The target is Rubrerythrin-1 from Clostridium acetobutylicum.

Target sequence: MKSLKGTKTAENLMKAFAGESQARNRYTFYSNTAKKEGYVQISNIFLETAENERMHAKRFFKFLSEGLDDEAVEINGASYPTTLGDTKKNLIAAAKGENEEWTDLYPSFAKTAEDEGFKGVAAAFRLIAAVEKEHEKRYNALLKNIEENKVFEKDEVKFWKCIKCGYIFEGKTAPKVCPACLHPQAYFEILSENY

Starting minibinder sequence: QSNMTKAEISQMQDDVQVVLTEIEDDLAAGKKVSFYAALAVAKFALDLLFDAIRAGEATPAQQRRTRRLRRQWRRIFAASLAAGDNDPDADDLR

A model of the two together, with the target as the first chain:
């Protein structure tokens, strides 16, 4: 890869690294809040997403490491979210941040990278933007479940899985207590197959 | 839950191809850096492309290209490990 020294792409990569690192940290805080509020699935999704953000940060940082000679990069004009509230407020802020990244920030950074001749960086910004779109979609779905009282109750009969012990229950409403391991309703999620 | 246009699928395929070609060139040059982060991002994009295929959003040609990209990804991942990729995160892709 050619040198990033003195480029806008170097600054944009550092802004993205900082933003991904900041989001990773915020999502671990949000995970703790969700668990305390009795939303174990949401807590786990925040942690999964935080790990995704760590990998995005690593991708951006490796470009900086390869394209610079151990020089620090100054950034100007960046801003980052400061929300730390209840799970509903945290989901709203998380979804908003993800939306801004995939609709504006990363496409803009990809265009600048393309214009400066960093095709690999441009591809990375566009691919990671596609990830952020999926993150926003998931956060909005979780927010809607909270707003509509559908976290532990659905309109149709579903299979529910206890996150702690794997017990499976069929019904419209997750059990108040897992009959197998006695963990509370907070530990139930809709059974899904991802294999 | 996929919602991708044909143009968006093509752009993502092009971007995955750019990433995979970058890694192949670096491996051929004997670079001793970890490719895990790049491979992980490409893997996620391939998963999205397969979601689009399952949703009926991809043309037959796009379906074939996505399968070729996945095979290329697998070959590059294996080559990266054989070249001594020591990034602890690389085990997550196995």
């Amino acid at each position: 890869m050619k040198s990033l020294k003195g480029t806008k792409t170097a600054e944009n990569l550092m802004k993205a690294f900082a933003g991904e690192s900041q989001a990773r940290n915020r999502y671990t805080f949000y995970s703790n809040t969700a668990k305390k509020e009795g939303y174990v699935q949401i807590s786990n999704i925040f942690l999964e997403t935080a790990e995704n953000e760590r990998m995005h940060a690593k991708r951006f940082f490796k470009f900086l490491s390869e394209g610079l000679d151990d020089e620090a990069v100054e950034i100007n004009g960046a801003s980052y979210p400061t929300t730390l509230g209840d799970t509903k407020k945290n989901l709203i802020a998380a979804a908003k941040g993800e939306n801004e990244e995939w609709t504006d920030l990363y496409p803009s950074f990809a265009k600048t990278a393309e214009d400066e001749g960093f095709k690999g960086v441009a591809a990375a910004f566009r691919l990671i933007a596609a990830v952020e779109k999926e993150h926003e979609k998931r956060y909005n779905a979780l927010l809607k479940n909270i707003e509509e009282n559908k976290v532990f109750e659905k309109d149709e009969v579903k299979f529910w899985k206890c996150i702690k012990c794997g017990y499976i229950f069929e019904g419209k409403t997750a059990p108040k207590v897992c009959p197998a391991c006695l963990h509370p309703q907070a530990y139930f999620e809709i059974l899904s197959e991802n294999y | 839950q996929s919602n991708m246009t044909k143009a968006e699928i093509s752009q993502m395929q092009d971007d995955v191809q750019v990433v995979l070609t970058e890694i192949e060139d670096d491996l051929a040059a004997g670079k001793k850096v970890s490719f895990y982060a790049a491979l992980a991002v490409a893997k996620f994009a391939l998963d999205l492309l397969f979601d689009a295929i399952r949703a009926g959003e991809a043309t037959p040609a796009q379906q074939r290209r996505t399968r070729r990209l996945r095979r290329q990804w697998r070959r590059i991942f294996a080559a990266s490990l054989a070249a001594g990729d020591n990034d602890p995160d690389a085990d997550d892709l196995r």

Every structure and outcome below is a computed prediction, not a measurement.

Problem: In the starting binder, K6 makes no lasting contact and M12 grazes target L127 and A130. Is K6→L + M12→T predicted to weaken or strengthen the association?

Solution: It weakens the predicted association, so the start remains the running best. T12 grazes only target L127, and binder K31 loses its salt bridge to target E66. A short, polar threonine may suit this hydrophobic spot poorly, though neither mutation is tested alone.

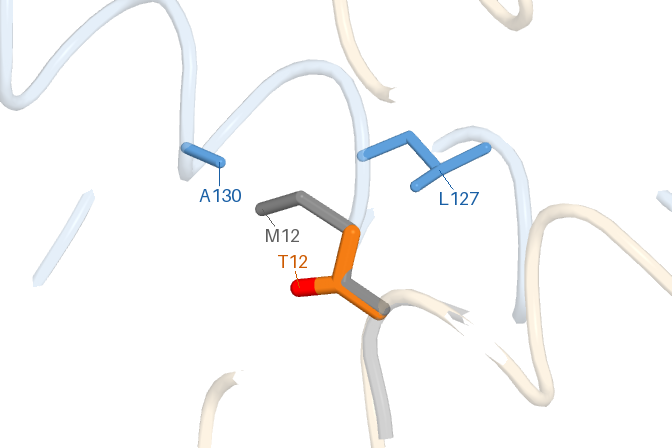
M12→T beside target L127 and A130, with the old side chain gray, the new one orange and target residues blue. Dashes in these pictures mark polar contacts in a single prediction; the text counts only contacts that most of the models share.

Problem: Binder D15 rests against target A123, R126 and L127, forming a salt bridge with R126. Binder K31 pairs with target E66, and Y36 lies on target M55. Does D15→E + K31→N + Y36→W reduce predicted affinity?

Solution: Yes, predicted affinity falls sharply. The binder cannot be placed reliably, so its new contacts are unknown. The longer glutamate may fit poorly where aspartate sat, and asparagine gives up a charge pair.

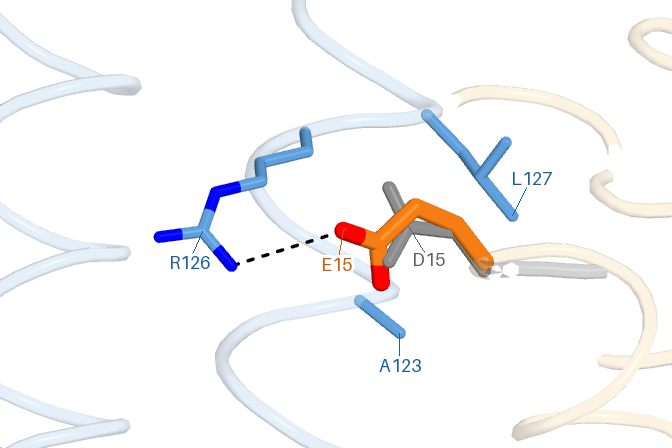
D15→E with target A123, R126 and L127.

Problem: Binder N3 brushes target K133, D15 pairs with target R126, and E22 pairs with target R59 while lying near the like-charged E66. Would you expect N3→E + D15→Q + E22→Q to make a better or a worse binder?

Solution: A far worse binder is predicted, again with an uncertain placement. Glutamine cannot form salt bridges, so neutralizing the partners of both target arginines is a plausible cause.

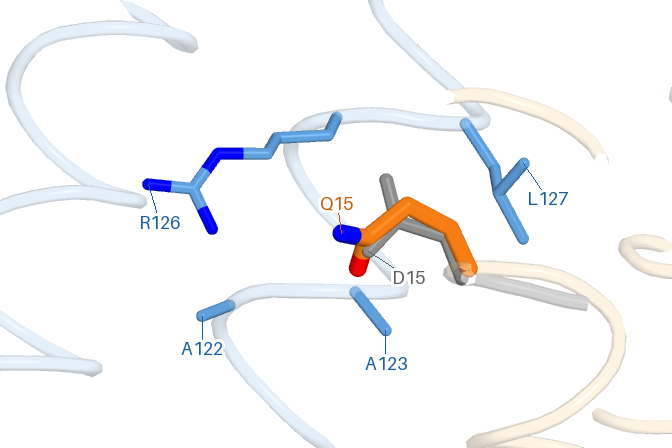
D15→Q with target A122, A123, R126 and L127.

Problem: On binder helix 1, Q11 and D15 meet target R126, while V19 lightly touches target R59, A123 and L127. Estimate whether Q11→E + D15→V + V19→D improves, impairs or maintains binding.

Solution: It greatly impairs predicted binding and yields no trustworthy arrangement. All the designs replacing D15 fare badly, suggesting that this aspartate matters, although putting a charge at the partly hydrophobic site of V19 could also hurt.

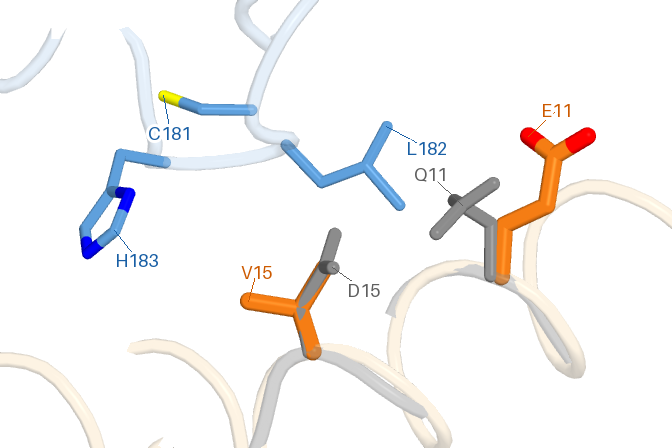
D15→V and Q11→E, with the old binder laid onto the new pose and target C181, L182 and H183 drawn.

Problem: Binder M12 grazes target L127 and A130, A40 in helix 2 touches target M55, and D92 in helix 4 sits near the like-charged target E51. Does M12→I + A40→F + D92→L weaken or strengthen the modelled association?

Solution: It strengthens the modelled association greatly, and this design becomes the running best. F40 covers target N52 and M55, L92 lies against target E51 and M55, and I12 just reaches target L127. Burying the methionine and removing a repulsion between acids probably help, but their shares cannot be separated.

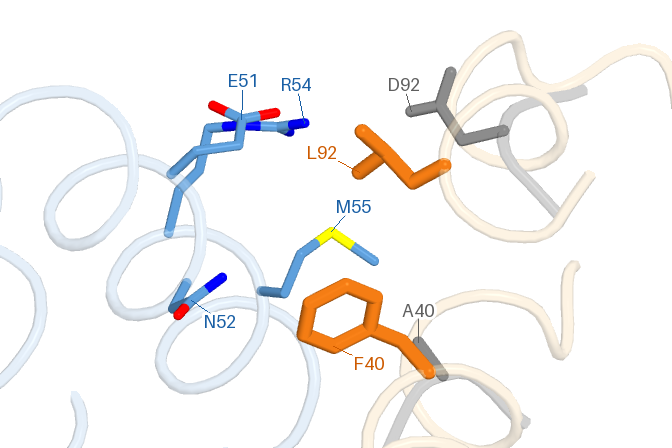
A40→F and D92→L with target E51, N52, R54 and M55.

Problem: Binder loop residue K32 has no regular partner. On helix 2, F44 contacts target V131 and E134, and L48 contacts target A130 and E134. Does K32→S + F44→Q + L48→I reduce predicted affinity?

Solution: No, predicted affinity increases, and all three mutations carry forward. Q44 hydrogen-bonds to target H56 while still touching V131, I48 adds target V131 to its contacts, and S32 stays free. The pair on helix 2 may satisfy the polar histidine while keeping the valine covered.

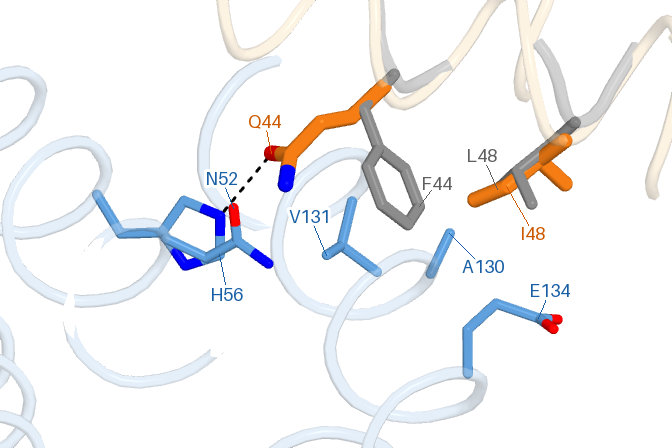
F44→Q and L48→I with target N52, H56, A130, V131 and E134.

Problem: Binder I12 skims target L127 and A130, V18 rests on target A123, and V41 nestles against target R59, L127 and I128. Would you expect I12→A + V18→M + V41→L to make a better or a worse binder?

Solution: A worse binder is predicted. A12 only skims target L127, M18 extends to target K119 and G120, and L41 trades target R59 for A124. Links to target K62 and E66 disappear, so the larger side chains may shift how the binder sits.

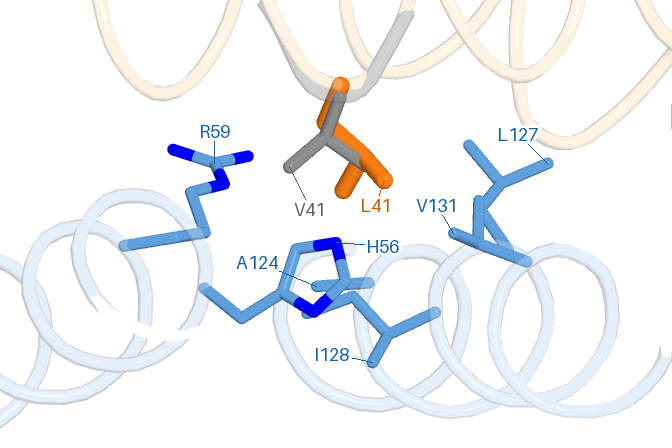
V41→L with target H56, R59, A124, L127, I128 and V131.

Problem: Binder N3 brushes target K133 and K137, and A37 in helix 2 lies against target K58 and R59. Estimate whether N3→Y + A37→E improves, impairs or maintains binding.

Solution: It maintains predicted binding, and the running best is unchanged. Y3 brushes only target K133. E37 gains a salt bridge to target K62, but binder K31 loses its bridge to target E66, and Q1 its hydrogen bond to target K137. The gains and losses may cancel.

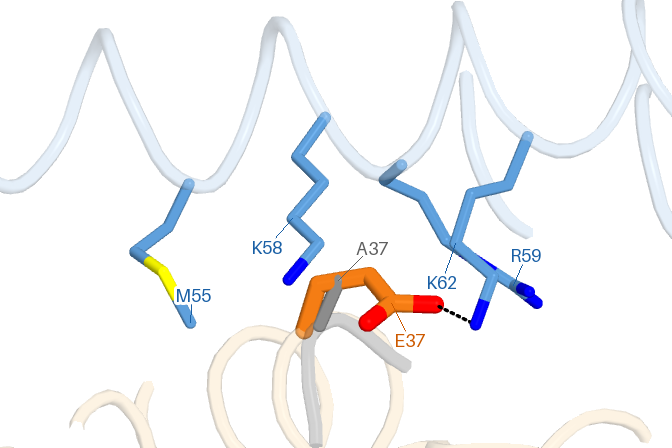
A37→E with target M55, K58, R59 and K62.

Problem: Binder Y36 now only grazes target M55, A37 meets target K58 and R59, and L92 meets target E51 and M55. Does Y36→L + A37→F + L92→Y weaken or strengthen the modelled association?

Solution: It weakens the modelled association. L36 makes no lasting contact, Y92 keeps the leucine's partners, and F37 adds target M55. Binder F40 loses target N52, hinting that extra rings crowd this patch.

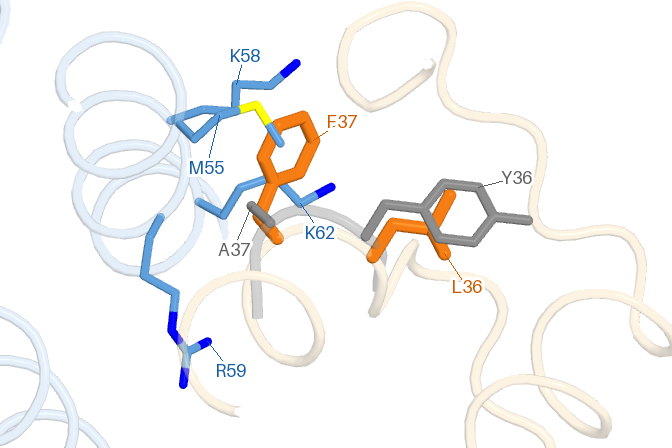
A37→F and Y36→L with target M55, K58, R59 and K62.

Problem: Binder V41 contacts target R59, L127 and I128, D47 has no regular partner, and L92 contacts target E51 and M55. Does V41→I + D47→R + L92→A reduce predicted affinity?

Solution: Yes, predicted affinity decreases. I41 reaches target H56 and R47 pairs with target E134, while A92 scarcely meets its old partners. Binder Q44 loses its hold on target H56 and V131, which may outweigh the new salt bridge.

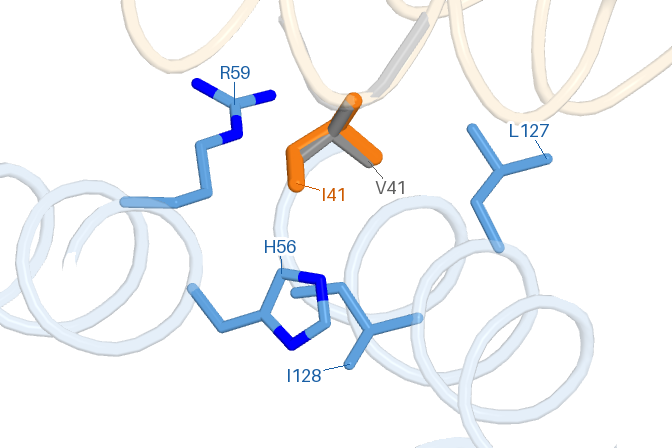
V41→I with target H56, R59, L127 and I128.

Problem: Binder I12 skims target L127 and A130, while V33 in a loop and L81 in helix 3 make no lasting contact. Would you expect I12→M + V33→S + L81→A to make a better or a worse binder?

Solution: Neither; predicted binding stays comparable, and the running best stands. M12 skims the same residues, and S33 and A81 remain out of contact. The salt bridges from binder K31 and D87 vanish, suggesting that neither is essential.

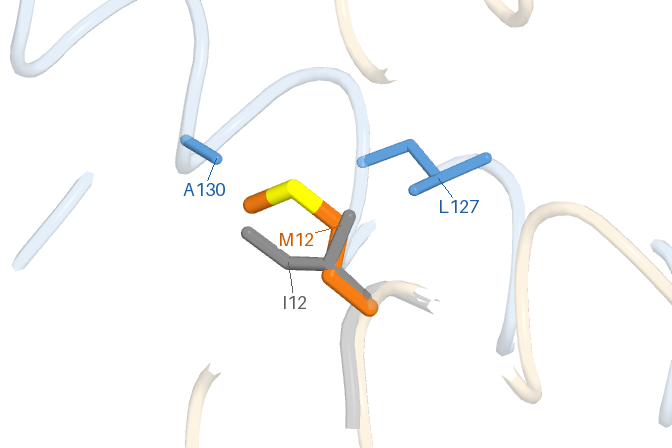
I12→M with target L127 and A130.

Problem: Binder Q11 leans on target R126, I12 skims target L127 and A130, and I48 covers target A130, V131 and E134. Estimate whether Q11→Y + I12→L + I48→F improves, impairs or maintains binding.

Solution: It impairs predicted binding. Y11 loses the arginine, L12 settles on target L127 as binder V16 leaves it, and F48 gains no partners. The lost contacts, or a ring too bulky for position 48, could be responsible.

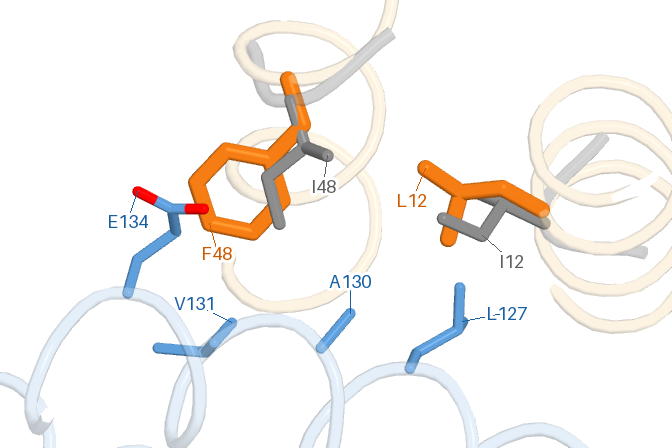
I48→F and I12→L with target L127, A130, V131 and E134.

Problem: Binder Y36 grazes target M55, and D91 in helix 4 has no regular partner. Does Y36→V + D91→R weaken or strengthen the modelled association?

Solution: It strengthens the modelled association, and both mutations join the running best. V36 still only grazes target M55, R91 sits near the like-charged target R54, and binder S34 loses a hydrogen bond to target K62. These contacts do not explain the gain.

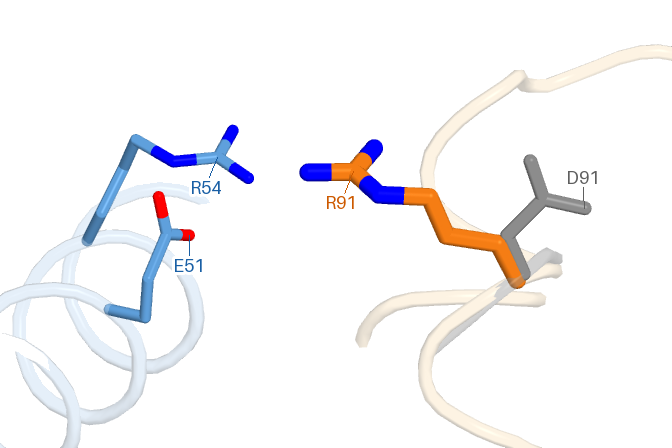
D91→R with target E51 and R54.

Problem: Binder I12 now rests on target A130, V41 on target R59, L127 and I128, and L92 on target M55. Does I12→M + V41→I + L92→A reduce predicted affinity?

Solution: No, predicted affinity holds steady, and the mutations are not kept. M12 lightly touches target L127 and A130, I41 adds target H56, and A92 loses contact. The earlier decline with V41→I + D47→R + L92→A may therefore stem from D47→R, although the backgrounds differ.

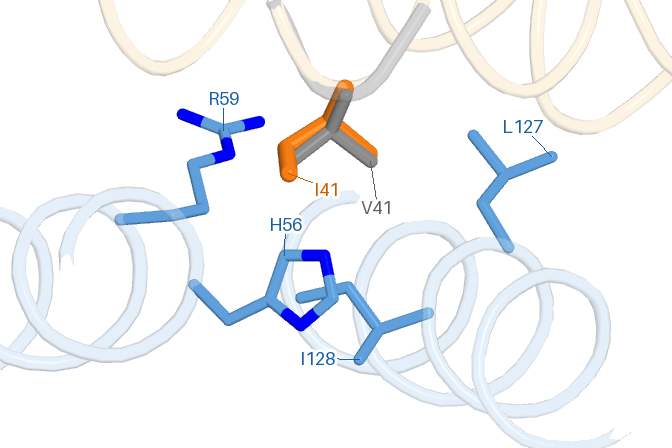
V41→I with target H56, R59, L127 and I128.

Problem: Binder V18 touches target A123, F40 covers target N52 and M55, and Q44 hydrogen-bonds to target H56 while touching V131. Would you expect V18→N + F40→Y + Q44→T to make a better or a worse binder?

Solution: A worse binder is predicted. N18 keeps target A123, and Y40 hydrogen-bonds to target N52 while staying on M55. T44 only grazes target V131 and is probably too short to reach the histidine. Binder E22 also loses a hydrogen bond to target G120.

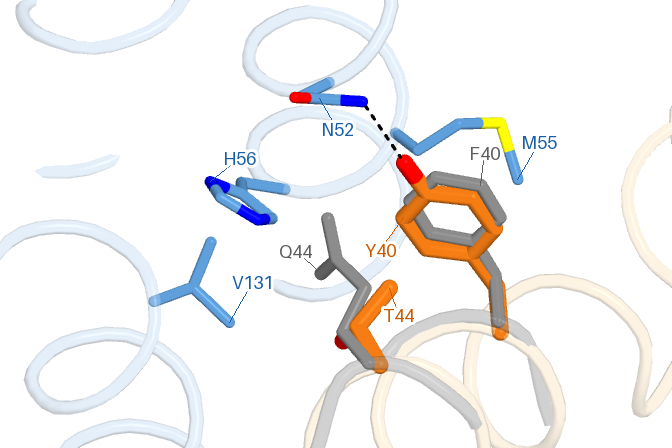
F40→Y and Q44→T with target N52, M55, H56 and V131.

Problem: Binder Q11 leans on target R126, E22 hydrogen-bonds to the backbone of target G120, and Q44 engages target H56 and V131. Estimate whether Q11→W + E22→Y + Q44→H improves, impairs or maintains binding.

Solution: It impairs predicted binding. W11 makes no lasting contact, Y22 lies against target K119 and G120, and H44 retains only target V131. The new rings apparently fail to make up for the lost hydrogen bonds.

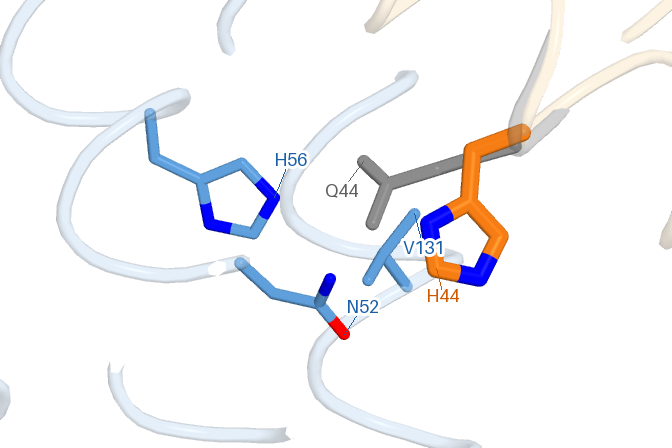
Q44→H with target N52, H56 and V131.

Problem: Near the binder's N-terminus, S2 brushes target K137, and N3 brushes target K133 and K137. Binder I48 covers target A130, V131 and E134. Does S2→T + N3→W + I48→Y weaken or strengthen the modelled association?

Solution: It weakens the modelled association. W3 spreads over target K133, E134 and K137, with a backbone hydrogen bond to K133, but T2 loses contact and binder Q1 loses its bond to target K137. Like F48 earlier, Y48 gains no partners, so a ring may fit poorly here.

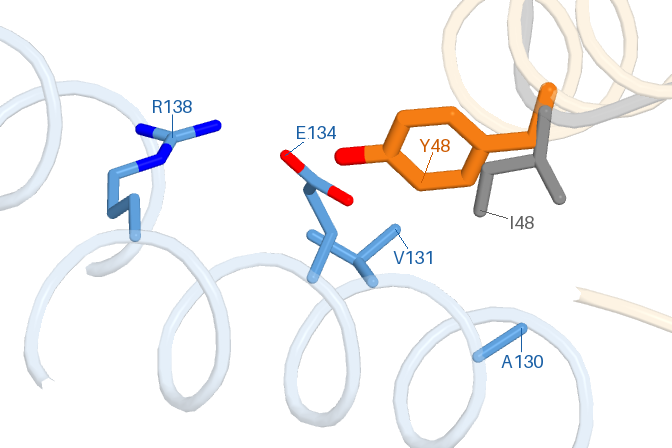
I48→Y with target A130, V131, E134 and R138.

The overall best design carries M12→I + K32→S + Y36→V + A40→F + F44→Q + L48→I + D91→R + D92→L. It is predicted to bind far better than the start, and its interface is modelled with confidence.

Final sequence: QSNMTKAEISQIQDDVQVVLTEIEDDLAAGKSVSFVAALFVAKQALDILFDAIRAGEATPAQQRRTRRLRRQWRRIFAASLAAGDNDPDARLLR

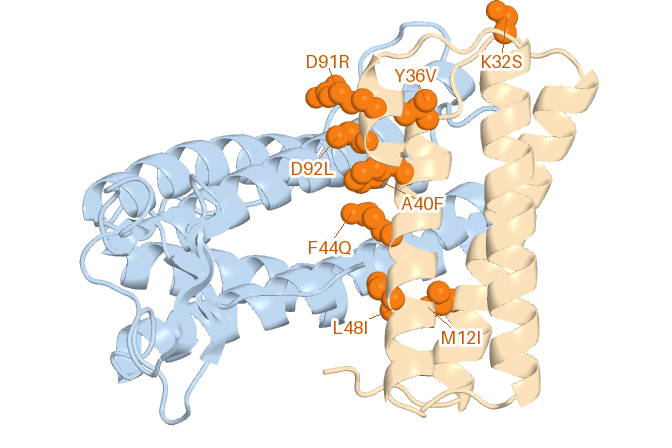
The whole final complex, with the target pale blue, the binder pale orange and side chains that differ from the start as orange spheres.

Against this target, the predictions favor compact hydrophobic side chains at binder positions 16, 18, 41 and 48, covering target A123, L127, I128, A130 and V131. Isoleucine or methionine serves at binder position 12. Over target M55, they favor phenylalanine at position 40 together with an uncharged residue at 92, where leucine is retained and alanine can be tolerated.

The favored polar contacts join binder D15 to target R126, binder Q44 to target H56, and binder E22 to the backbone of target G120. Binder D89 pairs with target R54 and K58, though it is never varied. Binder V36 and R91 are favored together for reasons the contacts leave open.

The predictions argue against replacing binder D15 or Q44, placing an acid at position 92 beside target E51, or putting aromatic rings at positions 11 and 48. Because the mutations come in groups, these preferences are inferences. An added contact or salt bridge seems to offer little when it displaces the ones already there.